Scientist: The surface this nanobody covers takes in the target's N-terminus and first helix, an acidic stretch, and the end of another helix with the loop after it. The target is a symmetrical bis(5'-nucleosyl)-tetraphosphatase from Salimicrobium.

Target sequence: MNTNREVLKEFVRPHLTEERFRHTIRVTDTAHQLSGRFGGDSDKIEEAGMLHDYAKFRPKEEMARWISGSVELPKDLLDYSPVLWHGPVAVKMLEKEWGPLQPEVRTAIASHTTGKAHMSLYDKIIFLADYIEPARAFPGVEEVREIAEESLDRACLAALTNTIGFLMKKKQTVYPDTFHAYNELQRKQEEHYG

Starting nanobody: QVQLVESGGGLVQAGGSLRLSCGASGTIERIYGMGWYRQASGKQRELVASIIGLVSLKYADSVKGRFTISRDNAKNTVYLQMNSLKPEDTAVYYCKAVLRARGEIGDYWGQGTQVTVSS

Here is the predicted structure of the unmutated complex.
Amino acid sequence: MNTNREVLKEFVRPHLTEERFRHTIRVTDTAHQLSGRFGGDSDKIEEAGMLHDYAKFRPKEEMARWISGSVELPKDLLDYSPVLWHGPVAVKMLEKEWGPLQPEVRTAIASHTTGKAHMSLYDKIIFLADYIEPARAFPGVEEVREIAEESLDRACLAALTNTIGFLMKKKQTVYPDTFHAYNELQRKQEEHYG
Amino acid sequence: QVQLVESGGGLVQAGGSLRLSCGASGTIERIYGMGWYRQASGKQRELVASIIGLVSLKYADSVKGRFTISRDNAKNTVYLQMNSLKPEDTAVYYCKAVLRARGEIGDYWGQGTQVTVSS
């Protein structure tokens, strides 16, 4: 048992439902498996995974106030589904309630739902772990898990493709950073694989 | 090489107050949490109060409203203000920290300080 895990559990548990807490554990464990394959500092992975949903159940009005009042948060988030707000808002809350976050941990938490342009190793690992953790059962997830055995970038690209396709089919908006993440990874794939 | 040093224990009459201090010293990269535990004679060690992160406080039910935990981050020091003390508060009080040193996260304990509350 990682001693850091127990401190993080105690810190996040009052803010999460039992199901979301179990999801948090599964995401963090999945992120460690990906990190074992693709690299990264295990302590950064642990912290980002365990904290990524910290703001998930904060009232939407509170999250909107954080977005409106924070110079650093993009105001256009308010034009999109509230389900996208908890990553960026969690970073601001954690800096006041948990302590300073290393840059890699901060960005991985902030972008875990949407992705972004120029994703770091940690951004990719947390984004993908959230998508493929073992309890996910939505269509297409097994294919992404298989790709993740070989390539972090291709797995992230597949997850982004599925997400964008799903949102477009439902006639829902897609946050611009999700397209930026897709375009960057798609361009890289075209350069390396044709 | 990390050391936790408690102070402020002693003998006090029921209804009185004490303030415990615990400073963490050594080469410390980051403190994730600090707190106070106590162990009365013949009993298991129990949590009294803790701070996790910057603001997440936890108190044992038996001390709520009487004890207050606080932290001076600049000095790596945690305090326990104990008011309205009762004979059942008599115990050895231990400071605990969860911290990173030399790349490893671990639990660190002080040696303990005796608090005795006379009726």

Colleague: Numbering is sequential along each chain, with no antibody scheme. Every complex here is a computed model and every binding outcome a prediction, not a measurement. Each mutant is compared with the parent, the best design so far.

Scientist: Take phenylalanine in place of both Tyr32 in CDR1 and Ile105 in CDR3, which rest on the target's Trp98 and Asn4 respectively. Good idea or bad idea for binding?

Colleague: Good idea: predicted affinity rises, and this becomes the parent. Each phenylalanine keeps its predecessor's partner. Ring packing may help, but neither edit can be credited alone.

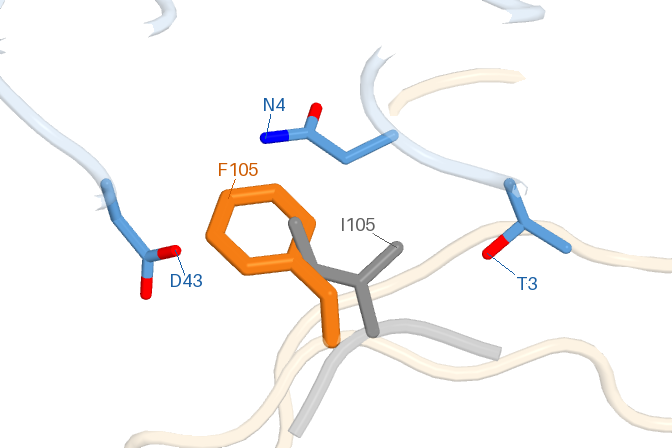
Phenylalanine in place of Ile105 near Thr3, Asn4 and Asp43, with the old side chain gray, the new one orange and target residues blue. Only one of the repeated predictions is pictured each time, with dashes for its possible hydrogen bonds; the text counts only contacts that most of the models share.

Scientist: Binder Gly53 in CDR2 grazes the target's Glu97 and Trp98, and Gly106 in CDR3 grazes its Thr3. Valine in place of Gly53 with leucine in place of Gly106 would impair recognition. True?

Colleague: True, predicted recognition suffers badly, and no reliable pose emerges. Either side chain might crowd a spot where glycine fits.

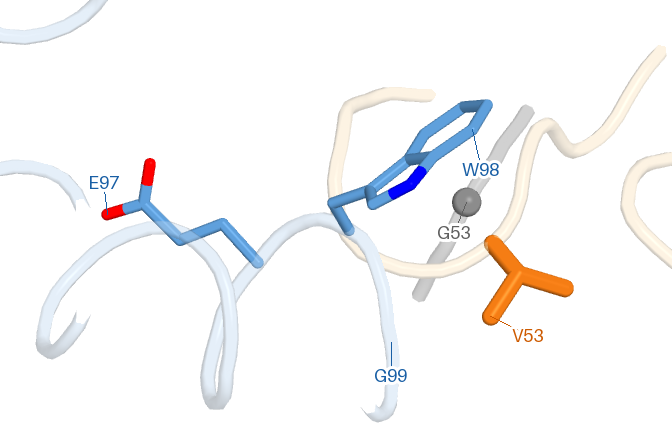
Valine in place of Gly53, laid onto the parent's pose, near target Glu97, Trp98 and Gly99.

Scientist: Does serine in place of Gly53 alone, beside those same Glu97 and Trp98 residues, enhance binding?

Colleague: No, it sharply reduces predicted binding, again without a trustworthy pose. Even a small side chain seems too much, or the loop may need a backbone shape that favors glycine.

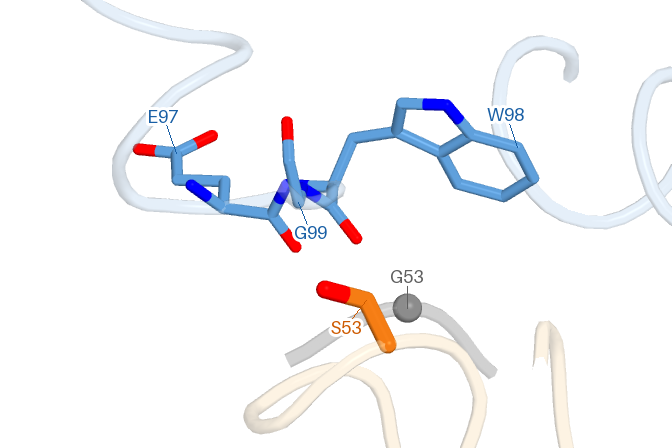
Serine in place of Gly53, laid onto the parent's pose, near target Glu97, Trp98 and Gly99.

Scientist: Leu54 in CDR2 lies against target residues Lys96 through Gly99, with a backbone hydrogen bond to Glu97. How would tyrosine in place of Leu54 change engagement?

Colleague: Modelled engagement is essentially unchanged, so the parent stays. Tyrosine gives up the target's Lys96 and Trp98 but still touches Glu97 and Gly99. The backbone bond survives, which may be what matters most.

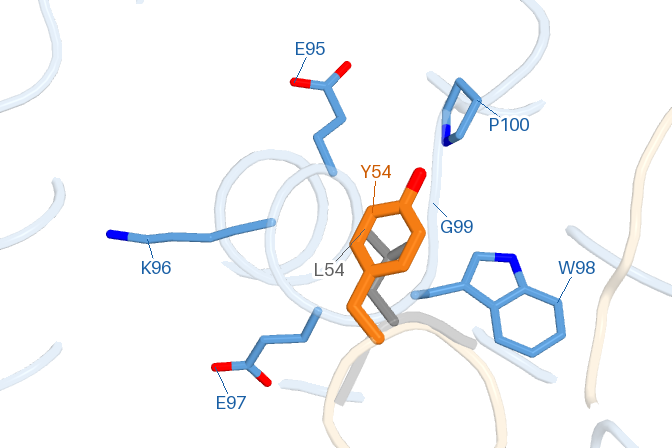
Tyrosine in place of Leu54, beside the target's Glu95 through Pro100.

Scientist: The binder's Phe32 sits against target Trp98. With asparagine in place of Phe32, would the complex be more or less stable?

Colleague: More stable, by prediction, and this is the new parent. Asparagine still rests on Trp98 and adds a hydrogen bond to the target's Asn4, so its amide probably suits this partly polar spot. The binder also gains a backbone bond from Val55 to Glu97 and packing of Arg100 against Asp43.

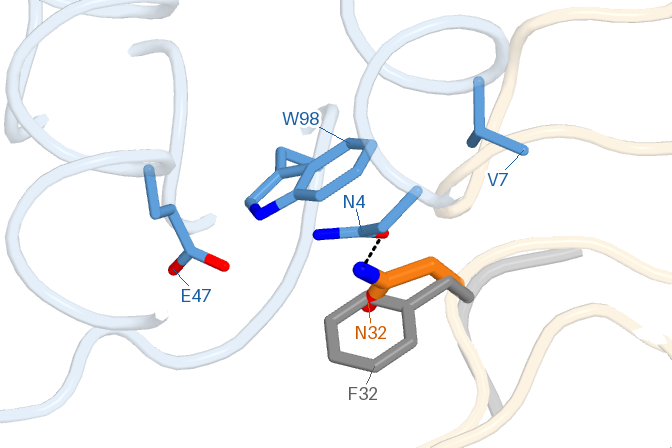
Asparagine in place of Phe32, among target Asn4, Val7, Glu47 and Trp98.

Scientist: The binder's Phe105 leans on target Asn4 and Asp43. Is aspartate in place of Phe105 a good idea?

Colleague: Bad idea; predicted binding drops steeply. Aspartate hydrogen-bonds to Asn4 but puts a negative charge near Asp43, and repulsion likely outweighs the gain. CDR2 also loses contacts with the target's Val7, Phe11 and Glu97.

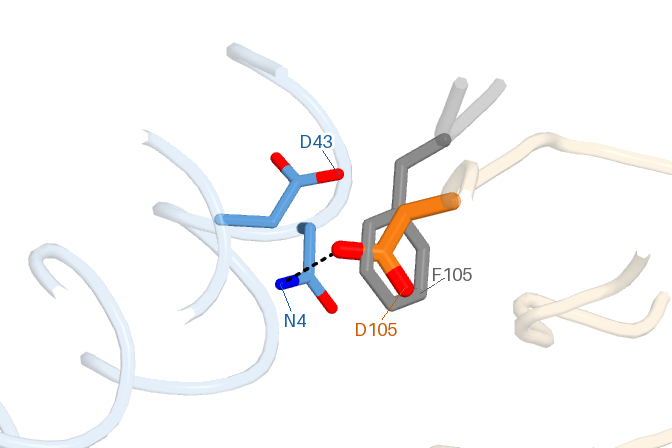
Aspartate in place of Phe105, near target Asn4 and Asp43.

Scientist: Arg30 in CDR1 forms a salt bridge with target Glu47. Valine in place of Arg30 would impair recognition. True?

Colleague: True, recognition is predicted to weaken. Valine finds no lasting contact. The binder's Asn32 picks up a hydrogen bond to Glu47, apparently too little to replace the charge pair.

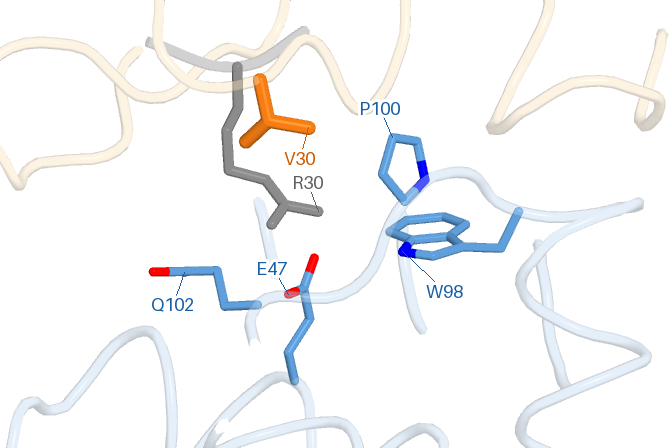
Valine in place of Arg30, with target Glu47, Trp98, Pro100 and Gln102.

Scientist: The binder's own Lys96, in CDR3, has no persistent contact with the target. Does alanine in place of Lys96 enhance binding?

Colleague: No, computed binding falls a long way. Alanine makes no steady contact either, but the pose shifts. Binder Arg30 loses Glu47 and bonds to Trp98's backbone, while Arg100 leaves Asp43 for Glu47 and Gln102. The lysine may support CDR3's shape or supply useful charge near an acidic surface.

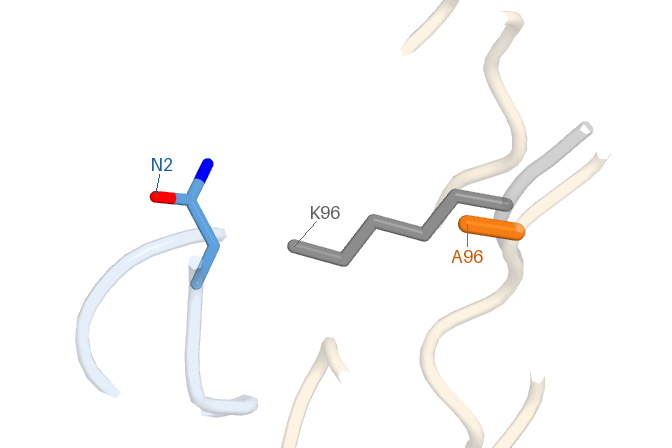
Alanine in place of the binder's Lys96, with target Asn2.

Scientist: Binder Leu54 covers target Glu97, Trp98 and Gly99 and bonds to Glu97's backbone. How would isoleucine in place of Leu54 change engagement?

Colleague: Predicted engagement stays about level, and leucine is kept. Isoleucine makes the same contacts, suggesting that the branching matters little here.

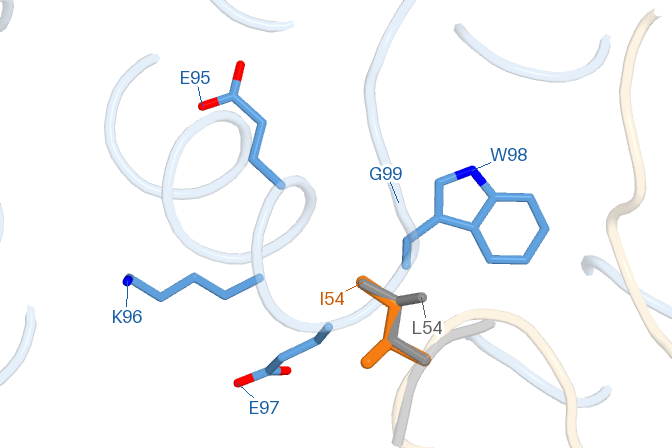
Isoleucine in place of Leu54, beside the target's Glu95 through Gly99.

Scientist: Binder Gly53 skims target Glu97 and Trp98, while Arg100 in CDR3 forms salt bridges with Asp41 and Asp43. With asparagine in place of Gly53 and glutamine in place of Arg100, is the complex more or less stable?

Colleague: Far less stable in the prediction, with no dependable pose. Glutamine cannot form salt bridges, but serine at 53 is enough to do similar damage, so the cost of losing arginine is unclear.

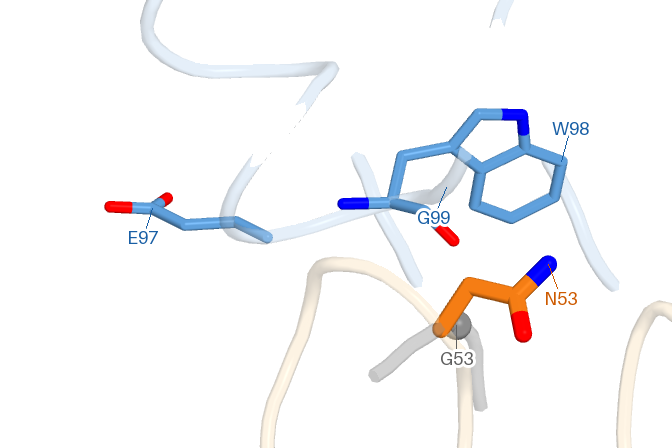
Asparagine in place of Gly53, laid onto the parent's pose, near target Glu97, Trp98 and Gly99.

Scientist: Binder Asn32 bonds to target Asn4 and rests on Trp98, and Asp107 in CDR3 just brushes Met1 and Thr3. Glycine in place of Asn32, plus serine in place of Asp107: good or bad?

Colleague: Bad; expected affinity falls sharply. Glycine only grazes Val7 and Trp98, and serine hardly reaches Met1. Losing asparagine's bond and packing is a plausible cause, though serine may contribute.

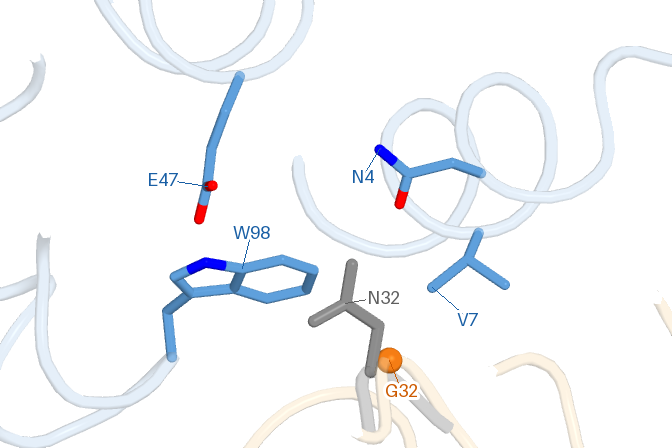
Glycine in place of Asn32, among target Asn4, Val7, Glu47 and Trp98.

Scientist: Ser56 in CDR2 touches target Phe11. Tyrosine in place of Ser56 would impair recognition. True?

Colleague: Not true; predicted recognition holds steady, and the parent stays. The ring spreads over the target's Glu10, Phe11 and Pro14, so there seems to be room, but the extra contact brings no clear gain.

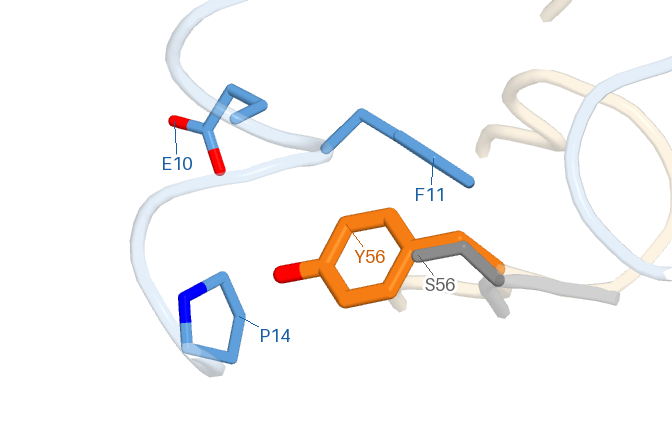
Tyrosine in place of Ser56, near target Glu10, Phe11 and Pro14.

Scientist: Back to binder Arg30 and its salt bridge with target Glu47. Does leucine in place of Arg30 enhance binding?

Colleague: No, it lowers predicted binding. Leucine settles against the target's Gln102. The binder gains hydrogen bonds from Asn32 to Glu47, Leu54 to Trp98 and Phe105's backbone to Asp43, while Arg100 stops packing against Asp43. As with valine, the lost salt bridge seems to outweigh the gains.

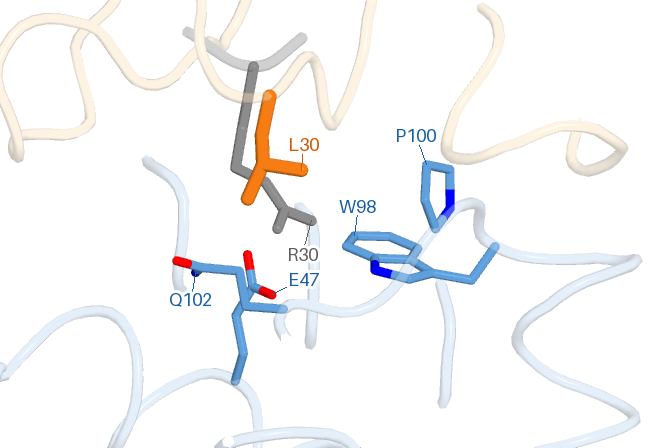
Leucine in place of Arg30, with target Glu47, Trp98, Pro100 and Gln102.

Scientist: Binder Leu54 lies along target Glu97 through Gly99, and Phe105 against Asn4 and Asp43. How would asparagine in place of Leu54, with leucine in place of Phe105, change engagement?

Colleague: It greatly weakens modelled engagement. Asn54 keeps its Glu97 contacts and bonds to the backbone of the target's Lys96, but leaves Trp98 and Gly99, and binder Val55 loses its backbone bond. Leu105 keeps both partners. That hints at trouble in CDR2, without clearing the leucine.

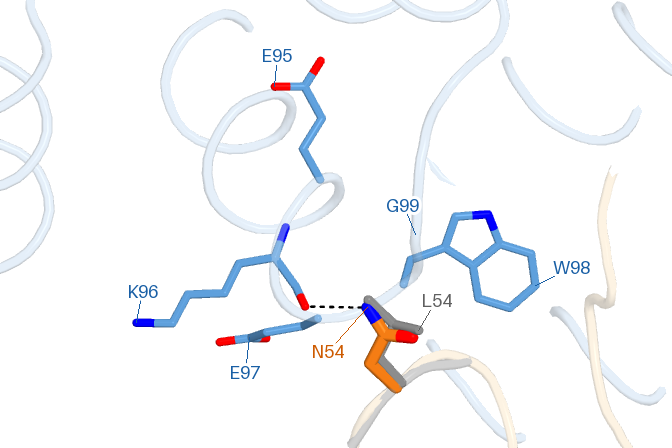
Asparagine in place of Leu54, beside the target's Glu95 through Gly99.

Scientist: Binder Asp107 only just meets target Met1 and Thr3. Would leucine in place of Asp107 make the complex more or less stable?

Colleague: Much less stable, as computed, and the pose becomes uncertain. The aspartate's light contacts don't explain that; perhaps a bulky, greasy side chain fits poorly beside the target's N-terminus.

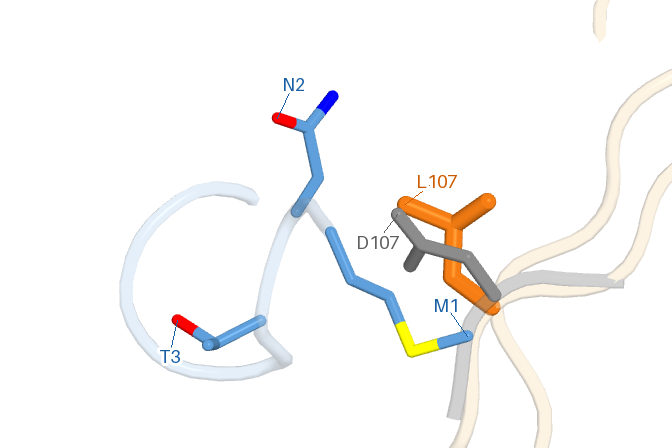
Leucine in place of Asp107, laid onto the parent's pose, near target Met1, Asn2 and Thr3.

Scientist: And arginine in place of Ser56, the binder residue resting on target Phe11: good idea or bad?

Colleague: Bad idea. Predicted binding plunges, leaving no credible pose to inspect. Tyrosine fits, so size alone is an unlikely cause. The charge may be unwelcome beside Phe11, even with the target's Glu10 nearby.

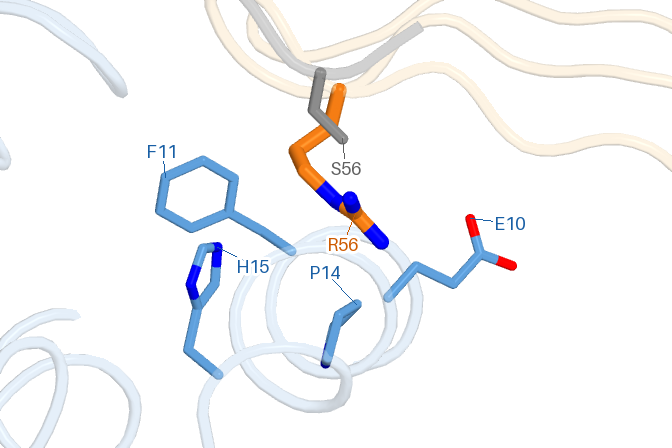
Arginine in place of Ser56, with target Glu10, Phe11, Pro14 and His15.

Scientist: Threonine in place of Asp107, which lightly touches target Met1 and Thr3, would impair recognition. True?

Colleague: Not true; predicted recognition improves, and this mutant becomes the parent. Threonine hydrogen-bonds to the backbone of the target's Asn2, and the binder's Lys96 now bonds to Asn2 and to Met1's backbone. A compact, neutral, polar residue seems to suit the spot, and removing aspartate may free the lysine. Serine makes no such bond in its mutant, though that one also lacks Asn32.

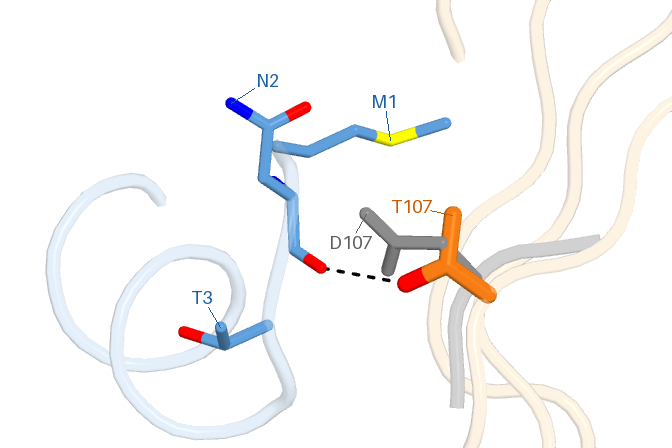
Threonine in place of Asp107, near target Met1, Asn2 and Thr3.

Scientist: Which design comes out best overall?

Colleague: That one, carrying Asn32, Phe105 and Thr107. It is predicted to bind far better than the start, with a confidently modelled interface.

Final nanobody: QVQLVESGGGLVQAGGSLRLSCGASGTIERINGMGWYRQASGKQRELVASIIGLVSLKYADSVKGRFTISRDNAKNTVYLQMNSLKPEDTAVYYCKAVLRARGEFGTYWGQGTQVTVSS

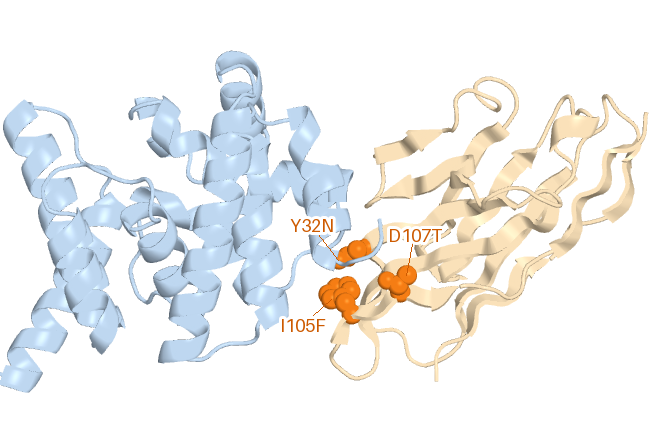
The whole final complex, target pale blue and binder pale orange, with side chains that differ from the start as orange spheres.

Scientist: So what does this target want from a binder?

Colleague: The predictions favor positive charge facing the acidic patch: binder Arg30 with Glu47, and Arg100 with Asp41 and Asp43, though Arg100 is never changed alone. Near the target's N-terminus they favor hydrogen-bonding side chains, with Asn32 reaching Asn4, and Thr107 and the binder's Lys96 reaching Asn2. Phe105 packs against Asn4 and Asp43, its separate benefit unproven.

Binder Ile52 and Val98 supply hydrophobic packing on the first helix, and the backbones at 54 and 55 pair with target Glu97. Leucine, isoleucine and tyrosine all serve at 54, as do serine and tyrosine at 56. The predictions argue against replacing Gly53, trimming the binder's Lys96, or putting a hydrophobic residue at 30, aspartate at 105, leucine at 107 or arginine at 56.